Mutations in a nanobody designed against the regulator protein of competence-specific genes

The target was the regulator protein of competence-specific genes.

Target sequence: MDNAAIEEMFETLGPITIRRMFGGKGIYCDGVILAVEVNGEILLKGDAETAPALEEAGARQWAYDGKGKPVKMPYWSIPDSAYDDPDEMARWVKLAYTAALRAKK

Starting nanobody, numbered sequentially along the chain: EVQLVESGGRLVRTGGSLRLSCAASGFKRPILYMGWFRQAPGKEREVVAAIWSSGGMTWHADSVKGRFTISRDNAKNTVYLQMNSLKPEDTAVYYCAAMRFNSDRDRFETYWGQGTQVTVSS

Modelled complex:
Amino acid sequence: MDNAAIEEMFETLGPITIRRMFGGKGIYCDGVILAVEVNGEILLKGDAETAPALEEAGARQWAYDGKGKPVKMPYWSIPDSAYDDPDEMARWVKLAYTAALRAKK
Amino acid sequence: EVQLVESGGRLVRTGGSLRLSCAASGFKRPILYMGWFRQAPGKEREVVAAIWSSGGMTWHADSVKGRFTISRDNAKNTVYLQMNSLKPEDTAVYYCAAMRFNSDRDRFETYWGQGTQVTVSS
């Protein structure tokens, strides 16, 4: 996904910074990472407060295989419905930023 | 503790081939990515290729697609970069890198090797 599309997706947060991370990207607001782009997919920062709503909406938590055990990452896919609904997208993006701020503290 | 050791950089002619190796040791937690970066004199370090620790999915920069192939040997915890059809523009120090997620600190951490010089002559 190109940077202009990412900036549009996250525009409700105001200015963001996009940094390359190997073959993916990190998405930052006010110096805090709130999302990653991996293999063309955006994954949103989540935590115990936001994960139930994300999963109820169909989001999947990112995990990678580490020596026979999955390593669960604090990132979830964006519910498919949000891609057709800019107001829904803005709500998920704001929740991701809130989760990112809690993680920083 | 954590070490990434590159090998295989040397002088080759335009159109030649090289294979770089990176041996990883001292990792007590799973690695998310391994990959290769390069830095030419006076230029910023750029990502060349990356490979996921699970599933074997790879990524290559457009400038090297079709010429370079990243691969790994999980039994040896080693990552390779096969470099074919080399051009003078590929001349750089090539760095192995690994990234993991530190759940205790809630951050991505990147580890670097010392670099290996690749020089492509006309």

Each effect came from scoring a predicted interface, so neither structures nor outcomes were measured.

P30Y, in CDR1, was predicted to diminish binding greatly relative to the starting design, the initial baseline. Pro30 had rested against target Gly66 and Val71 and made a backbone hydrogen bond to target Tyr64. The mutant could not be placed reliably, suggesting that this site suited a compact, rigid residue.

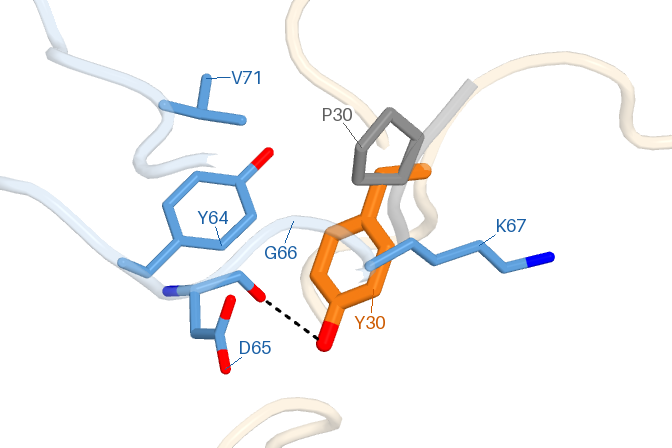
P30Y near target Tyr64, Gly66 and Val71, with the old side chain gray, the new one orange and target residues blue. Dashes in these pictures mark polar contacts in a single prediction; the text counts only contacts that most of the models share.

A97N, in CDR3, scored far below the baseline. Ala97 was one of several binder residues surrounding target Phe22, and its replacement left the binding mode uncertain. A larger, polar amide was probably hard to bury beside that ring.

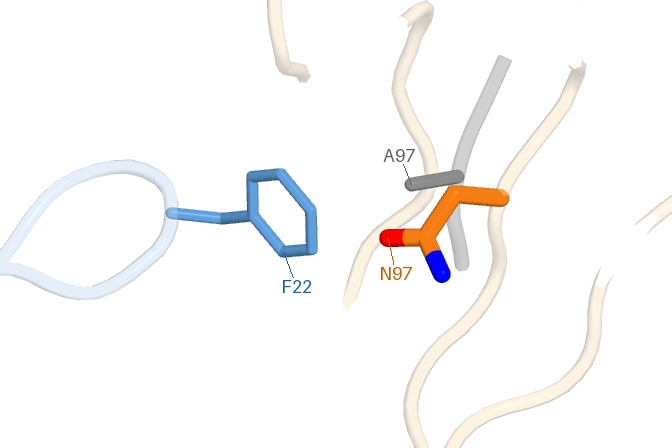
A97N beside target Phe22.

With S53R, in CDR2, predicted binding was much weaker. Ser53 had only grazed target Tyr64 and Asp65, so little direct contact was at stake. No dependable complex emerged, but arginine's length or charge may have been difficult to accommodate.

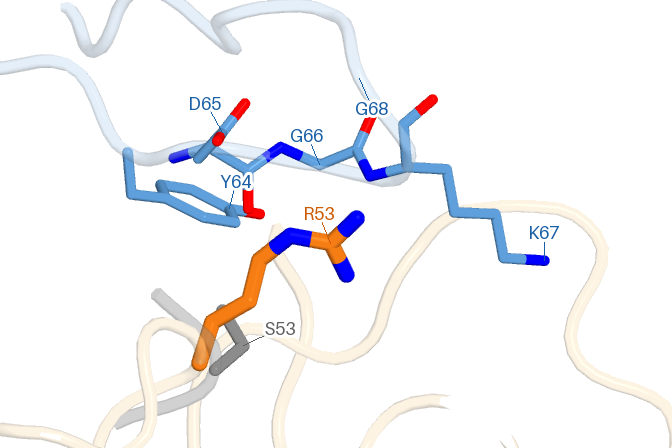
S53R overlaid on the earlier pose, near target Tyr64, Asp65 and Lys67.

L32I+A98N scored far below the baseline. Leu32 in CDR1 had lain against target Trp62 and Tyr64, while Ala98 in CDR3 just brushed target Phe22. The mutant's placement was uncertain, and altered branching at one site could not be separated from added polarity at the other.

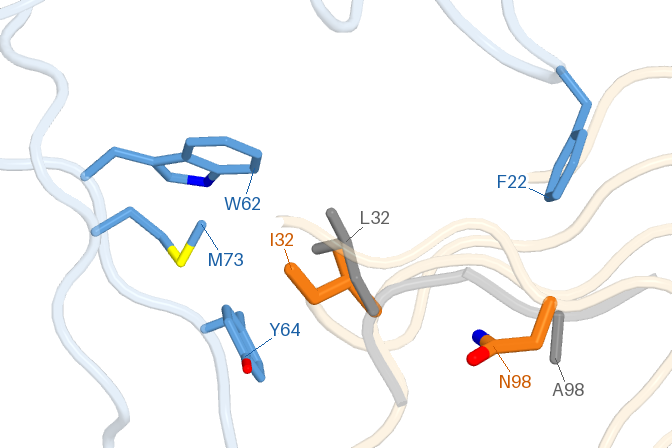
L32I+A98N with target Phe22, Trp62 and Tyr64.

F108I, in CDR3, was predicted to diminish binding sharply. Phe108 had covered a hydrophobic patch formed by target Met21, Ile33, Val36, Met73 and Tyr75. The mutant gave no convincing complex, perhaps because isoleucine, although nonpolar, lacked the reach and flat face of the ring.

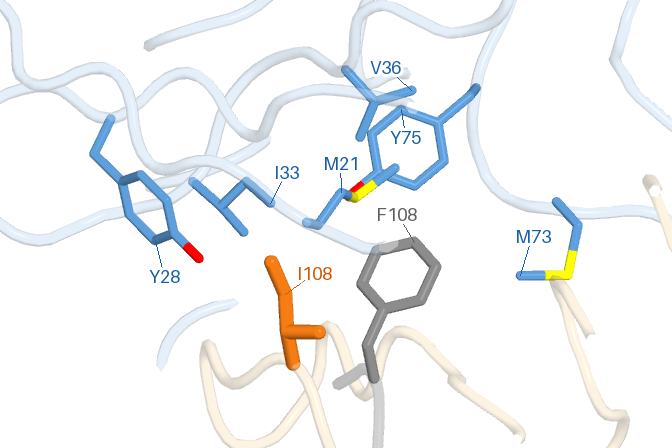
F108I among target Met21, Ile33, Val36, Met73 and Tyr75.

Predicted binding was much weaker for T110A, in CDR3. Thr110 had contacted target Phe22, and with alanine the binder's orientation was unresolved. Trimming the side chain may have opened a gap in the wall around that ring.

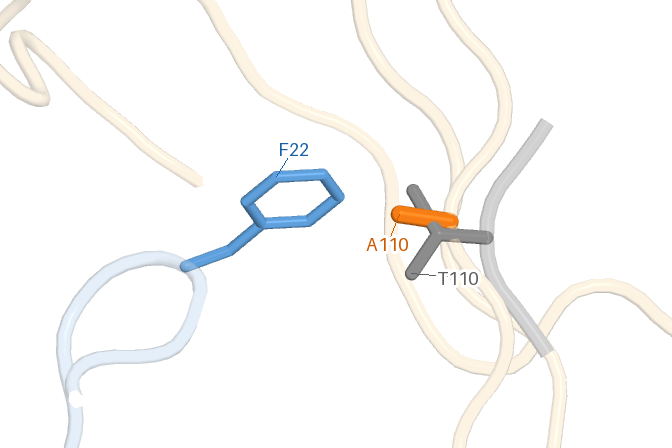
T110A beside target Phe22.

M99L, in CDR3, was predicted to boost binding greatly. Leucine kept methionine's contacts with target Met21 and Phe22, and binder Tyr33 gained a contact with target Gly23. A branched, less flexible hydrophobic side chain plausibly fitted this part of the target more snugly. The mutant became the baseline.

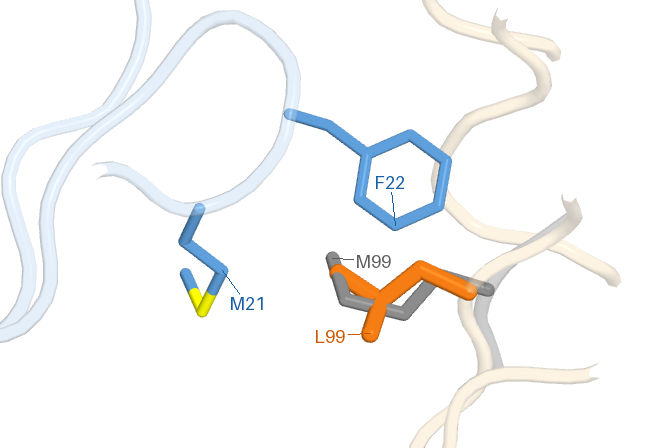
M99L with target Met21 and Phe22.

T110L scored far below the new baseline. Leu110 still touched target Phe22, but binder Leu99 lost its contact with target Met21, suggesting that the extra bulk disturbed neighboring packing. Since alanine had also fared poorly, threonine's size, branching or hydroxyl appeared to matter.

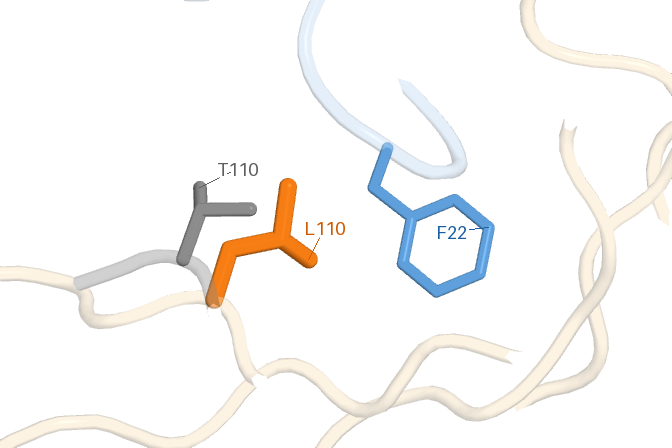
T110L beside target Phe22.

For D106W, in CDR3, predicted binding was much weaker. Asp106 had formed a salt bridge with target Lys45, which neutral tryptophan could not replace. The mutant had no well-defined binding mode, possibly owing to the lost charge pair, the added bulk or both.

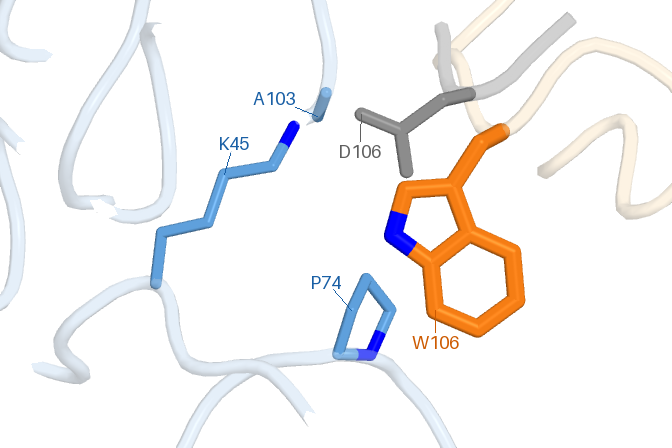
D106W near target Lys45, Pro74 and Ala103.

S53I scored above the baseline. Neither serine nor isoleucine touched the target consistently, but the adjacent binder residue Trp52 gained a contact with target Asn39. The benefit was therefore probably indirect, with the branched side chain shaping CDR2 in a way that arginine had not. S53I joined M99L in the baseline.

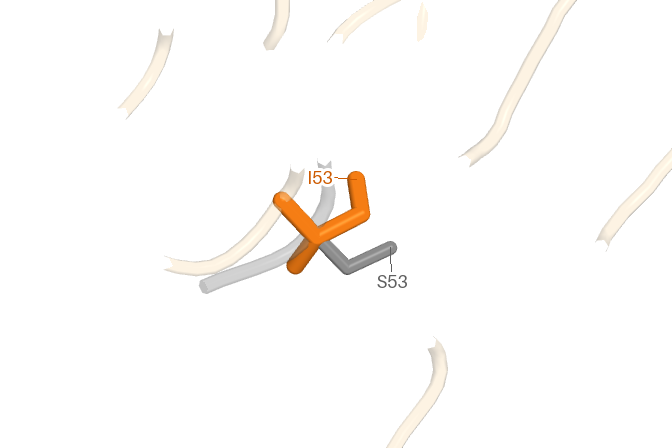
S53I, with no target residue close enough to be drawn.

Y33F+G35N, both in CDR1, was predicted to diminish binding greatly. Tyr33 had contacted target Phe22 and Gly23, and Gly35 lay at the edge of the same phenylalanine. The mutant could not be positioned with confidence. Asparagine may have crowded the space left by glycine, though loss of the tyrosine hydroxyl could also have contributed.

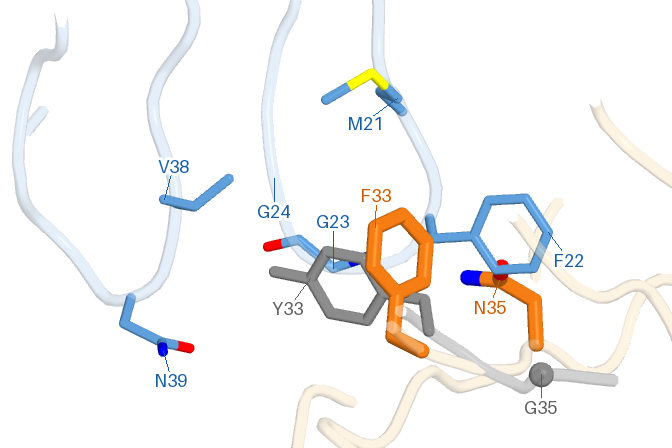
Y33F+G35N overlaid on the earlier pose, near target Phe22 and Gly23.

With Y33H+F101L, predicted binding was far weaker. The pair shrank two aromatic side chains, Tyr33 against target Phe22 and Gly23, and Phe101 in CDR3 against target Met73 and Pro74. Reduced packing was a plausible cause, but the modelled complex was unreliable and neither mutation was tested alone.

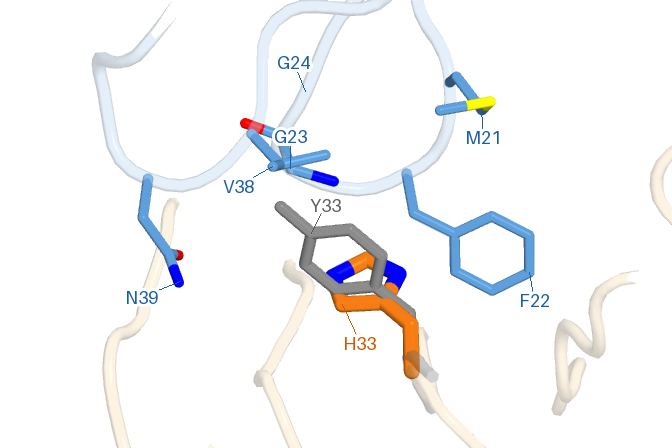
Y33H overlaid on the earlier pose, near target Phe22 and Gly23.

Y33E+W52L was predicted to boost binding. Glu33 stayed against target Phe22 and formed a hydrogen bond to the backbone of target Gly23, where tyrosine had only packed. In CDR2, Leu52 met target Val38, whereas Trp52 had contacted target Asn39, Trp62 and Tyr64. Binder Ser54 also recovered a hydrogen bond to the backbone of target Asp65, seen in the starting design. A carboxylate likely suited the backbone amide, and leucine the nonpolar valine, but their separate contributions were unknown. Both mutations entered the baseline.

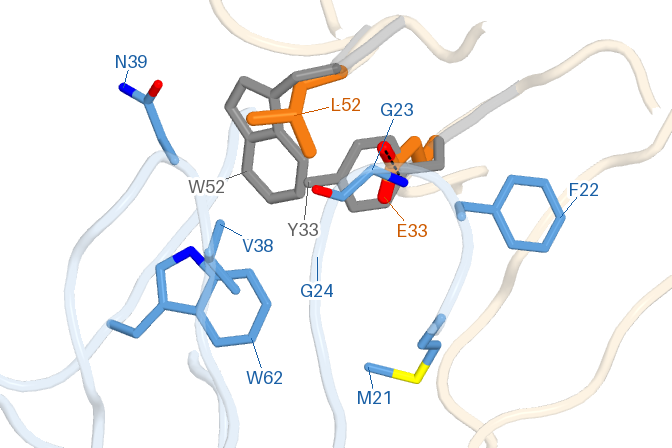
Y33E+W52L with target Phe22, Gly23, Val38, Asn39 and Trp62.

F27Y, in CDR1, scored about level with the baseline and was not kept. Either ring made only glancing contact with target Lys67, so the added hydroxyl apparently had little to act on at this peripheral site.

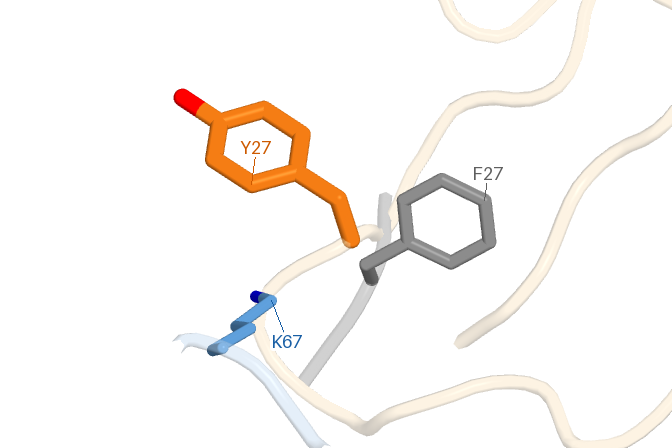
F27Y near target Lys67.

L32W scored far below the baseline. Tryptophan retained leucine's contacts with target Trp62 and Tyr64 and also reached target Val38 and Met73. These broader contacts did not explain the loss, although fitting the large ring may have strained the interface.

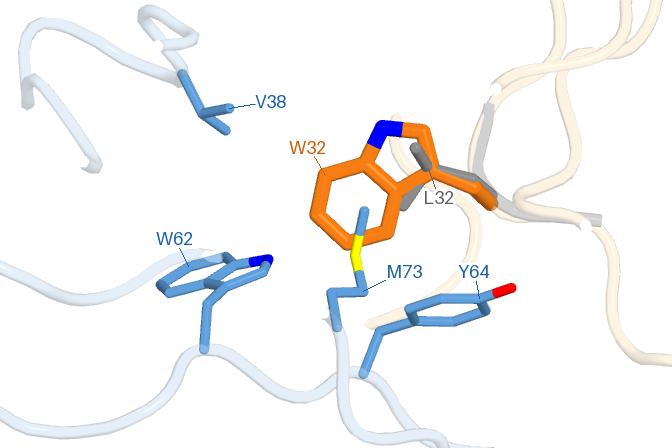
L32W among target Val38, Trp62, Tyr64 and Met73.

Predicted binding was much weaker with E33R+L99R. Glu33 had hydrogen-bonded to target Gly23, Leu99 had touched target Met21, and both had flanked target Phe22. No trustworthy arrangement was found for the mutant. Two long, positively charged side chains were probably ill suited to this largely nonpolar site, but neither could be blamed individually.

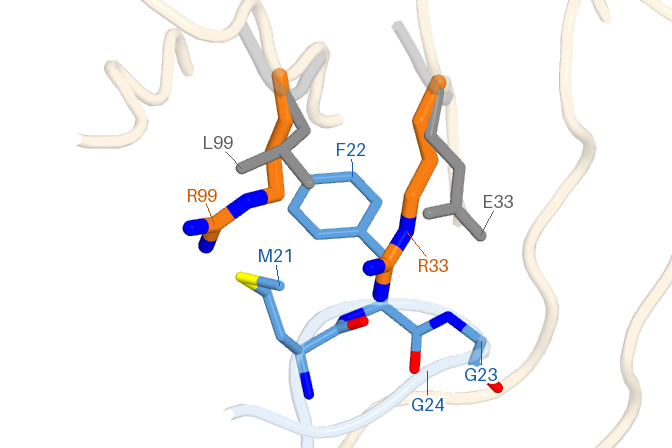
E33R+L99R overlaid on the earlier pose, near target Met21, Phe22 and Gly23.

The best design carried Y33E+W52L+S53I+M99L. It scored far above the starting nanobody, and its interface was predicted with confidence.

Final sequence: EVQLVESGGRLVRTGGSLRLSCAASGFKRPILEMGWFRQAPGKEREVVAAILISGGMTWHADSVKGRFTISRDNAKNTVYLQMNSLKPEDTAVYYCAALRFNSDRDRFETYWGQGTQVTVSS

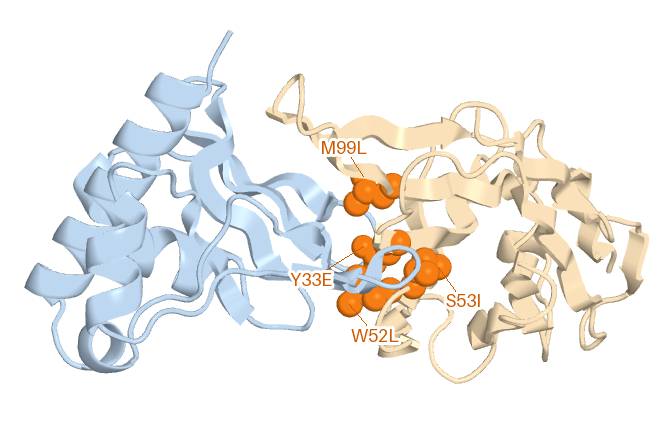
The final complex, with the target pale blue, the binder pale orange and side chains that differ from the start as orange spheres.

Overall, the predictions favored a binder that enclosed target Phe22, using framework Phe37 and Val47 together with CDR residues Glu33, Ala50, Ala97, Leu99 and Thr110. Within this pocket they preferred small alanine at 97, hydrophobic leucine at 99 and threonine at 110. Around it, the binder placed aromatic Phe108 on the hydrophobic patch, Phe101 on target Met73 and Pro74, and acidic Asp106 opposite target Lys45. Compact Pro30 met target Gly66 and Val71, and mid-sized Leu32 met target Trp62 and Tyr64. Binder Glu33 and Leu52 were favored as a pair, supplying a hydrogen bond to the target backbone and an aliphatic contact, while Ile53 seemed to help indirectly. The changes to avoid were added polarity or bulk at binder position 97, a smaller or larger nonpolar residue at 110, large aromatics at 30, 32 or 106, arginine at 53 or at 33 and 99 together, and loss of the ring at 108.